Engineer: The target is a putative ankyrin repeat protein from Megamimivirinae.

Target sequence: MVRNDKLDDNMVTHSSNLLYYITNDVYTFQRFDAMVERMKNYPDELYEINSAGETILIIAIKLKKKLALILLSKITEEFDIDAQDNNGWTALMWACRYANQSYSFDLIDMLLDKGVDIDLINHQGMTAMDILAKYHGNTKNLNIIKIAKMMISYGAE

Starting minibinder: MTEPERRLAEEIRRLIEEDGFTYFAAGIEANKRLVRKYRGSGELMARFRKLAIEALDEFEERVKQ

The two are predicted to dock like this:
């Protein structure tokens, strides 16, 4: 029995790059499978940066897409998880900027497990923990409190 | 109360009362300042991190109420 994966890949991936799947709001199961297959077949797209110095992971986090979890689960150690955009922000810093998402604890936990440098600073001299405190310092959100505890346990200052 | 616990509690109180920090932000900043002050003693740094987590546990319980 011959699988028709090539036909489905040609219909979805022929006209698109990985950025398309992250920015498109139209949801289908076929689209998720096509995205995973594209990451496998075109792994160099993960390393591309835009004019703002942003990796595809940073873009997904800034767009508040839960899809960032899938991207993060598929990257390898060759990916520079500590890549800084043009303002010196890392994926961890952006995850802390938008730490009020339902998936934010899981996202930050995965970033920490990947061995990010928790002490990197952006061009304003702020660490990811500084950003968490700046934007969520008045929080009563239990998940943000748990994020702070988790980051301290990983050695955040 | 142990000396590290007393120092953390004093710094949190000062940040809130004198510098206008919220309780959550004060816990984070107090940890940062105390860990930096005792940098060079891995045992004390680890102890201050543990105490900061315990302070945030207490804050979390207040929020739940």
């Amino acid at each position: 029995m011959v699988r028709n994966d090539k036909l489905d890949d040609n219909m979805v991936t022929h006209s698109s790059n990985l950025l398309y799947y992250i920015t498109n709001d139209v949801y289908t199961f076929q689209r998720f499978d096509a995205m995973v297959e594209r990451m496998k077949n075109y792994p160099d797209e993960l390393y591309e940066i835009n004019s703002a110095g942003e990796t595809i992971l940073i873009i997904a986090i800034k767009l508040k897409k839960k899809l960032a979890l899938i991207l993060l689960s598929k990257i390898t150690e060759e990916f520079d998880i500590d890549a800084q955009d043009n303002n010196g922000w890392t994926a961890l810093m952006w995850a802390c900027r938008y730490a009020n998402q339902s998936y934010s604890f899981d996202l930050i936990d995965m970033l920490l497990d990947k061995g990010v440098d928790i002490d990197l600073i952006n061009h304003q001299g702020m660490t990811a923990m500084d950003i968490l405190a700046k934007y969520h310092g008045n929080t009563k959100n239990l998940n943000i409190i748990k994020i702070a505890k988790m980051m301290i346990s990983y050695g955040a200052e | 109360m142990t000396e590290p616990e007393r120092r953390l509690a004093e710094e949190i109180r000062r940040l809130i009362e004198e510098d206008g920090f919220t309780y959550f932000a004060a816990g984070i900043e107090a940890n940062k300042r105390l860990v930096r002050k005792y940098r060079g003693s891995g045992e004390l740094m680890a102890r201050f991190r543990k105490l900061a987590i315990e302070a945030l546990d207490e804050f979390e319980e207040r929020v739940k109420q």

Analyst: All structures and binding effects discussed here are predicted by computation rather than measured in a laboratory.

Engineer: The first trial is R39L/L56A. The binder's loop residue Arg39 forms a salt bridge with target Glu157, and its Leu56, in helix 3, rests against target Lys149. What happens?

Analyst: The pair scores far below the starting design, and no reliable binding arrangement emerges. Leucine cannot form the bridge and alanine offers less nonpolar surface, so either change could be responsible.

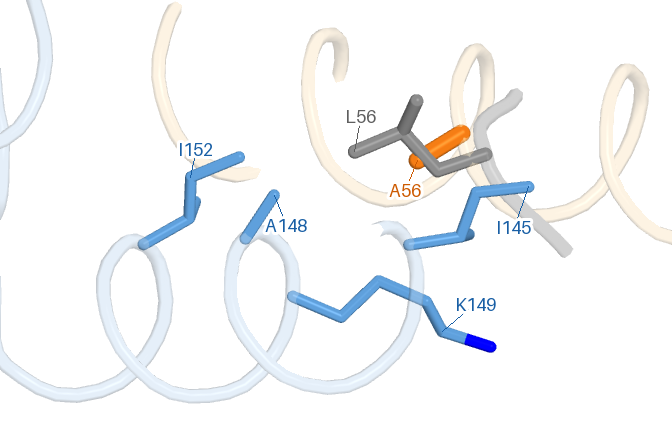
L56A is shown near target Ile145, Ala148, Lys149 and Ile152, with the old side chain gray, the new one orange and target residues blue. The close-ups each come from a single predicted structure, whose polar contacts are dashed; a bond that most other predictions lack is treated as absent in the text.

Engineer: What about I53L/E60S, in binder helix 3? Ile53 contacts target Lys149, Ile152 and Ser153, while Glu60 touches target Lys146 and pairs with Lys149.

Analyst: Together they are predicted to weaken binding greatly, leaving the binder's placement uncertain. Leucine branches differently and serine removes a negative charge beside two lysines, but their effects cannot be separated.

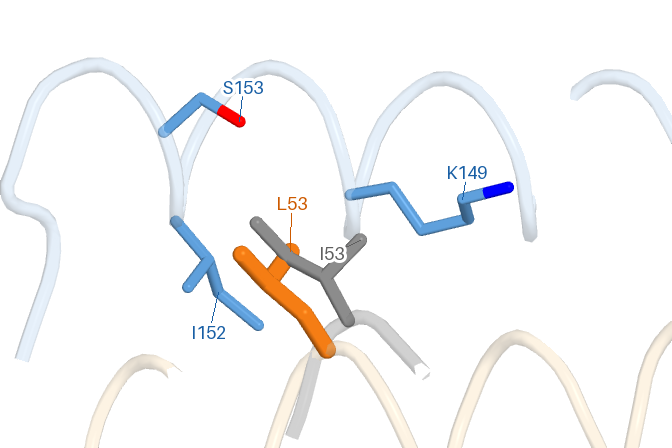
I53L is shown with target Lys149, Ile152 and Ser153.

Engineer: Near the end of that helix, Lys64 lies against target Leu142. How does K64M do?

Analyst: It is a poorer predicted binder, with no dependable pose. Methionine would seem to suit a leucine neighbor, so the old contact doesn't explain the result.

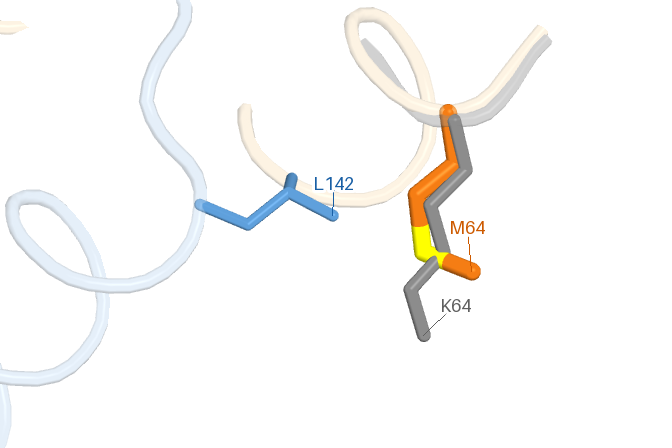
K64M is shown with target Leu142.

Engineer: Take R49L/A52Y, also in helix 3. Binder Arg49 meets target Ile152 and Gly155, and binder Ala52 only grazes that isoleucine.

Analyst: This design is far inferior by the score, and its docking is unresolved. Tyrosine may crowd the interface, or leucine may lack arginine's reach and polar tip.

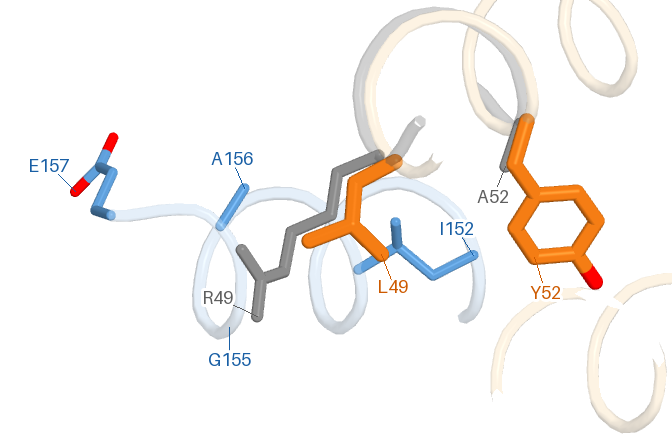
R49L/A52Y is shown with target Ile152, Gly155, Ala156 and Glu157.

Engineer: Suppose R39Y alone replaces the arginine that bridges to target Glu157.

Analyst: That scores below the running best, still the starting design. The model gives no trustworthy placement. Tyrosine can donate a hydrogen bond, but probably cannot make up for the missing positive charge.

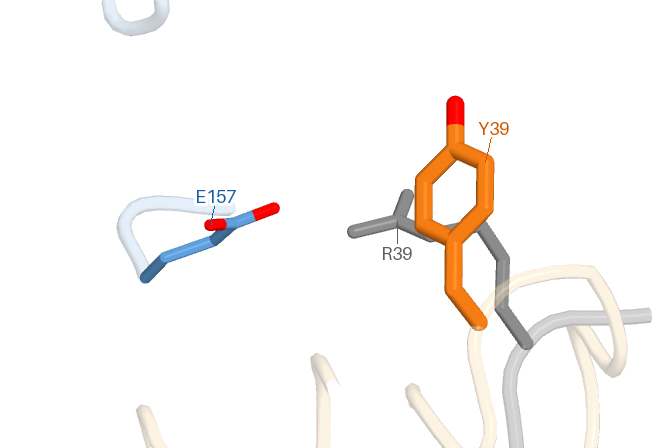
R39Y is shown with target Glu157.

Engineer: In binder helix 2, Phe24 nestles among target His136, Gly137, Thr139, Ile144, Ile145 and Ala148. What does F24Y do?

Analyst: It is predicted to destabilize the complex severely, and the pose becomes uncertain. The only addition is a hydroxyl, which suggests a snug site with little room, or no partner, for a polar group.

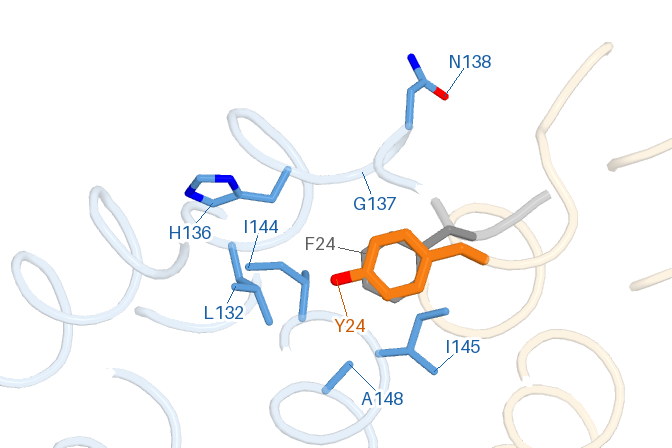
F24Y is shown with target Leu132, His136, Gly137, Asn138, Ile144, Ile145 and Ala148.

Engineer: One turn along, binder Ile28 touches target Met129 and Ala133. And with I28V?

Analyst: The result is a much poorer predicted binder, without a settled position on the target. Valine is one carbon shorter and may not reach far enough across this nonpolar patch.

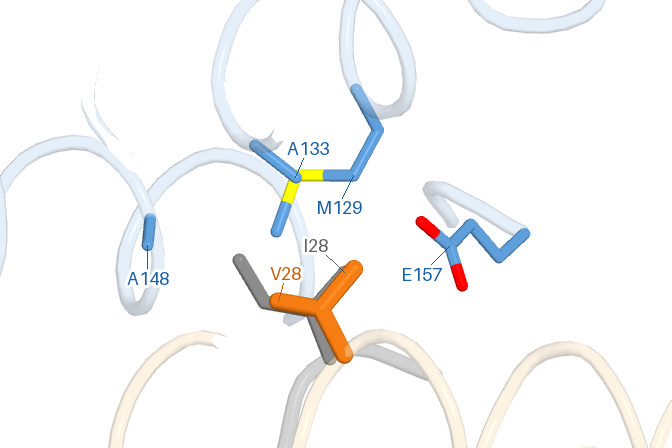
I28V is shown with target Met129, Ala133, Ala148 and Glu157.

Engineer: R39N puts an amide in place of the arginine paired with target Glu157. How does it compare?

Analyst: It scores far below the running best, and no clear complex is modelled. Asparagine is short and neutral, so polarity alone appears insufficient there.

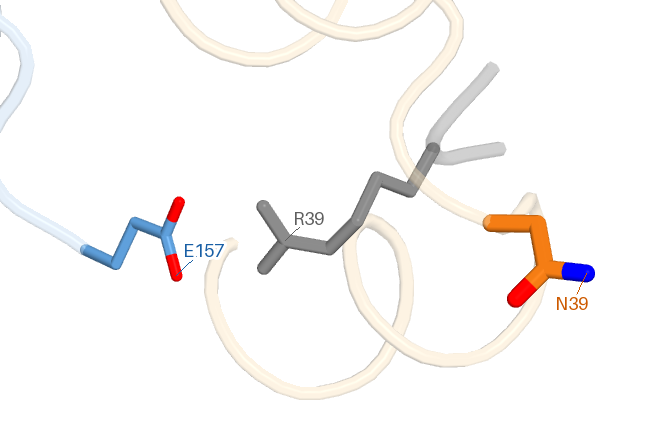
R39N is shown with target Glu157.

Engineer: Binder Phe21 sits in a loop and has no consistent contact with the target. What comes of F21M?

Analyst: It is predicted to strengthen binding greatly, and becomes the running best. Met21 makes no lasting contact either, so its own contacts don't explain the gain. A flexible side chain might help the loop position binder Thr22, which hydrogen-bonds to the backbone of target Gly137, but that is conjecture.

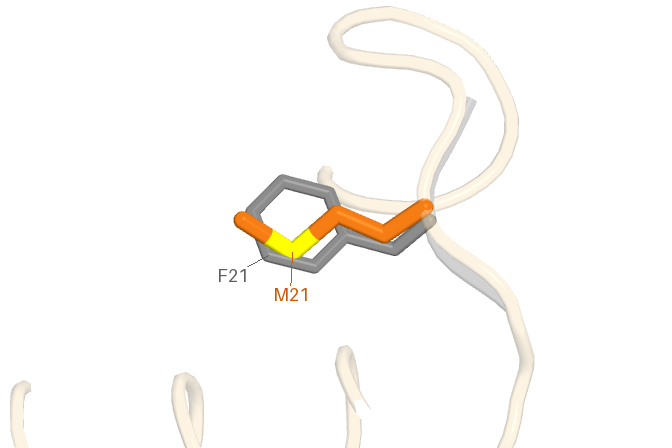
F21M is shown, with no target residue close enough to draw.

Engineer: With Met21 carried forward, consider R14S. Arg14, in binder helix 1, has no regular partner on the target.

Analyst: By the score, it is far inferior to the running best. Ser14 also stays off the target, yet a salt bridge in the running best, between binder Arg36 and target Glu157, disappears. The effect may travel through the binder's fold, since serine favors helices less than arginine does.

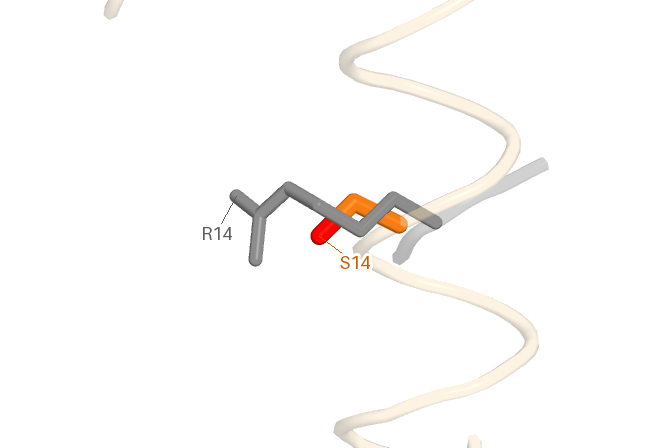
R14S is shown, with no target residue within drawing range.

Engineer: What if R39A trims the arginine that pairs with target Glu157 down to a methyl group?

Analyst: Binding is predicted to weaken sharply. Ala39 loses the bridge and makes no stable contact in its place. Together with the tyrosine and asparagine results, this points to a need for a long, positive side chain.

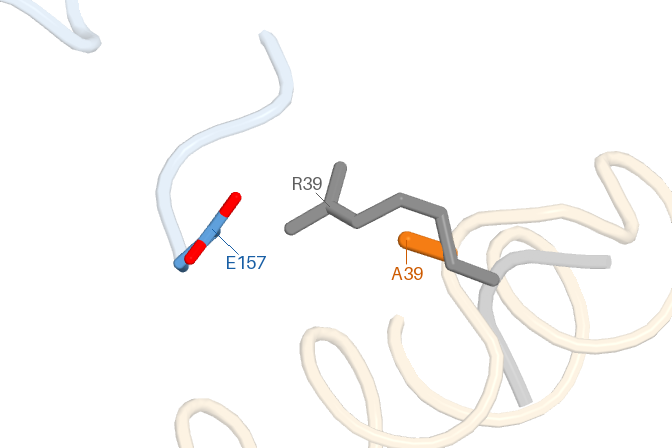
R39A is shown with target Glu157.

Engineer: Next comes F24S, at the binder ring that lies among target His136, Ile144, Ile145 and their neighbors.

Analyst: It scores far below the running best, with the binding geometry left in doubt. Serine would leave most of the site empty. Since tyrosine also fares badly, both size and a nonpolar ring seem to matter.

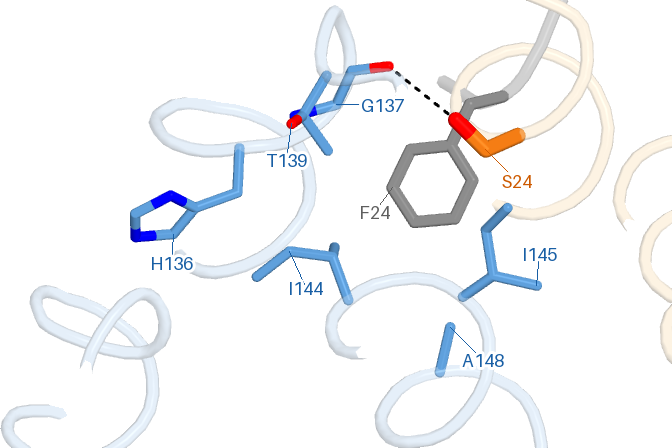
F24S is shown with target His136, Gly137, Thr139, Ile144, Ile145 and Ala148.

Engineer: How about I28V/R47I? Binder Ile28 contacts target Met129 and Ala133, while Arg47, in helix 3, has no persistent target contact.

Analyst: That makes a poorer predicted binder. Val28 keeps Met129 but loses Ala133, consistent with too short a reach, and Ile47 stays clear of the target. The drop is smaller than for I28V earlier, but Met21 is now present too, so R47I cannot be credited.

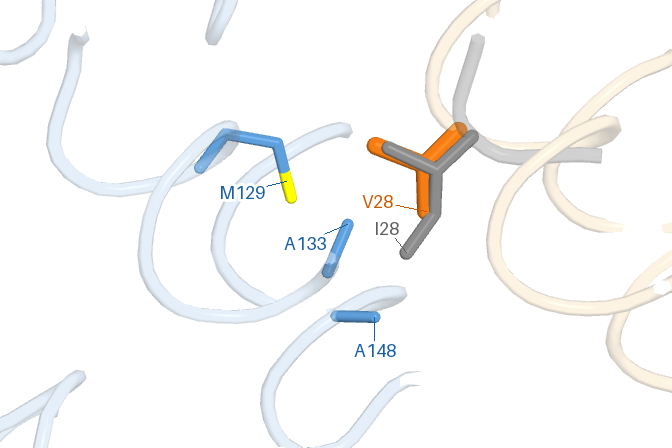
I28V is shown with target Met129, Ala133 and Ala148.

Engineer: In A52V/V63A, binder Ala52 just brushes target Ile152, and binder Val63, late in helix 3, sits against target Lys140, Leu142 and Ile145. What is the outcome?

Analyst: The combination is predicted to destabilize the complex greatly, and yields no credible pose. Added bulk at position 52 could obstruct the fit, or lost bulk at 63 could leave a gap.

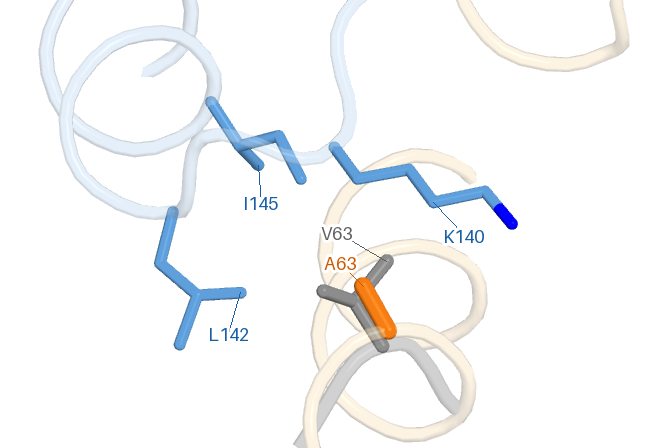
V63A is shown with target Lys140, Leu142 and Ile145.

Engineer: Asp57, in binder helix 3, forms a salt bridge with target Lys149. Where does D57Y land?

Analyst: It scores well below the running best, a large drop, and its placement is unreliable. A bulky neutral ring presumably cannot replace the carboxylate that complements the lysine.

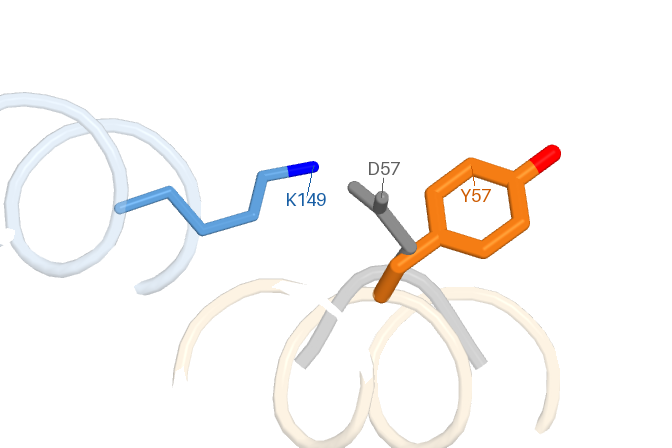
D57Y is shown with target Lys149.

Engineer: In the running best, binder Arg49 touches target Ile152 and Gly155 and hydrogen-bonds to the glycine's backbone. What does R49K bring?

Analyst: It is a much poorer predicted binder. Lys49 retains only Ile152, and binder Glu60 loses a contact with target Ile145. The charge is unchanged, so arginine's longer reach and broad, flat tip are probably what count.

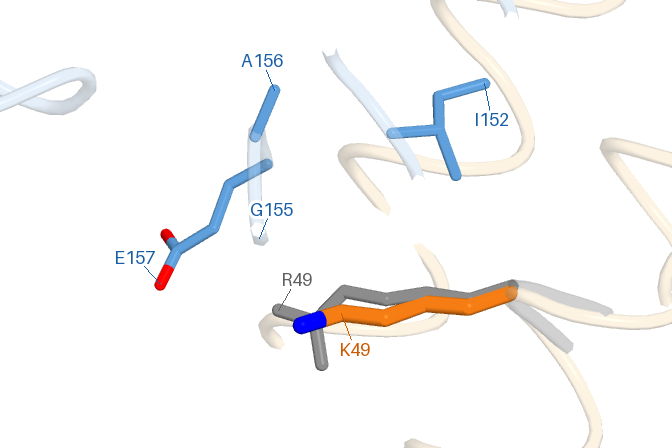
R49K is shown with target Ile152, Gly155, Ala156 and Glu157.

Engineer: And I53A, where the binder's isoleucine covers target Lys149, Ile152 and Ser153?

Analyst: That proves far inferior by the score, with no well-defined docking. Alanine likely leaves too little nonpolar surface against the target helix.

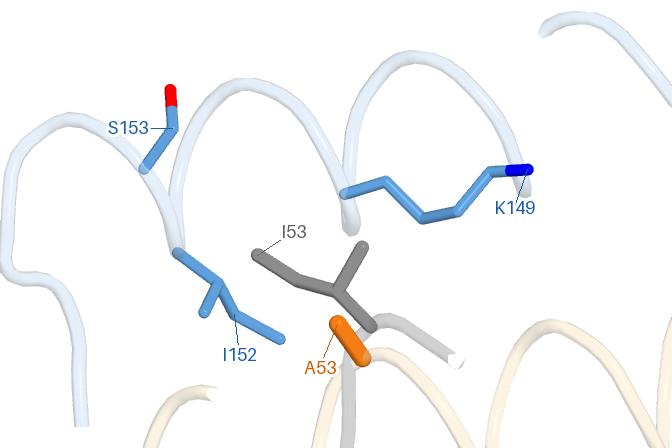
I53A is shown with target Lys149, Ile152 and Ser153.

Engineer: E18N/R62A alters binder helices 1 and 3. Neither Glu18 nor Arg62 keeps a contact with the target. How does it fare?

Analyst: It scores above the running best and takes its place. Neither new residue engages the target, but binder Ile28 gains target Ala148, and binder Glu60 adds a salt bridge to target Lys146. Binder Arg49 loses its hydrogen bond to target Gly155, so that bond appears dispensable. The binder may settle a little differently, though neither change can be singled out.

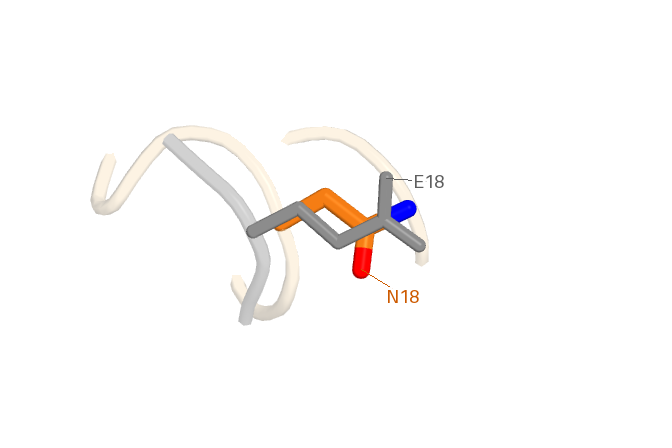
E18N is shown, with no target residue near enough to draw.

Engineer: With those changes kept, what about L56V, at the binder leucine resting on target Lys149?

Analyst: It is predicted to weaken binding substantially, and the pose is no longer dependable. Valine is shorter and less comfortable in a helix. The earlier pair containing L56A also scores poorly, which fits a need for leucine's reach.

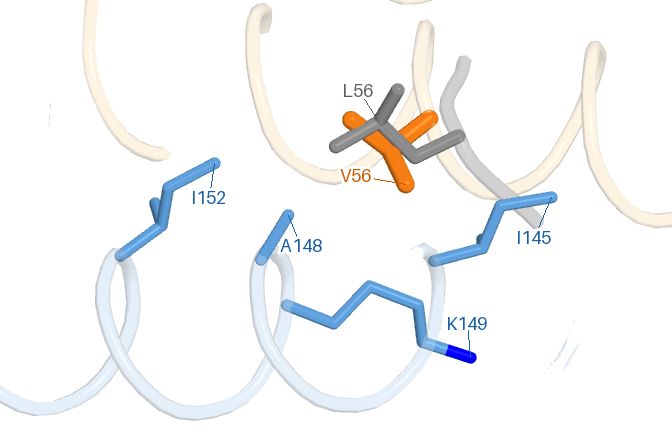
L56V is shown with target Ile145, Ala148, Lys149 and Ile152.

Engineer: Which design is best overall?

Analyst: The one carrying E18N/F21M/R62A. It scores far above the start and has a confidently predicted interface, although none of those three residues steadily touches the target.

Final sequence: MTEPERRLAEEIRRLIENDGMTYFAAGIEANKRLVRKYRGSGELMARFRKLAIEALDEFEEAVKQ

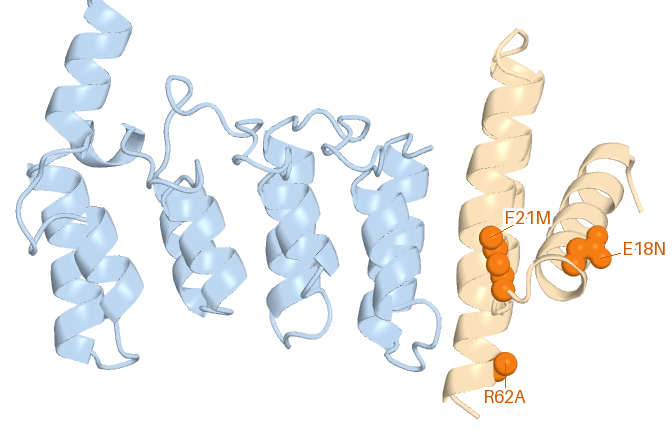
The final complex is shown with the target pale blue, the binder pale orange and the side chains that differ from the start as orange spheres.

Engineer: So what does this target want from a binder?

Analyst: The predictions favor closely fitted nonpolar side chains on binder helices 2 and 3. That means phenylalanine at 24 beside target His136, Ile144 and Ile145, isoleucine at 28 across target Met129, Ala133 and Ala148, and Ile53 and Leu56 against target Lys149. Binder Phe59 and Val63 extend that surface along target Ile145, though neither is tested alone.

They also favor complementary charges around it. Binder Arg36 and Arg39 pair with target Glu157, and binder Lys32 with target Asp130, while binder Asp57 and Glu60 meet target Lys149, with Glu60 also reaching Lys146. Arginine is preferred to lysine at binder position 49, and lysine to methionine at 64. Away from the interface, the favored binder keeps Arg14 and carries Met21, with Asn18 and Ala62 as a pair.

On these predictions, the things to avoid are shortening the nonpolar contacts, adding a hydroxyl to the ring at 24, and removing the charge at 39 or 57. Extra bulk at 52 is suspect, but appears only alongside other changes.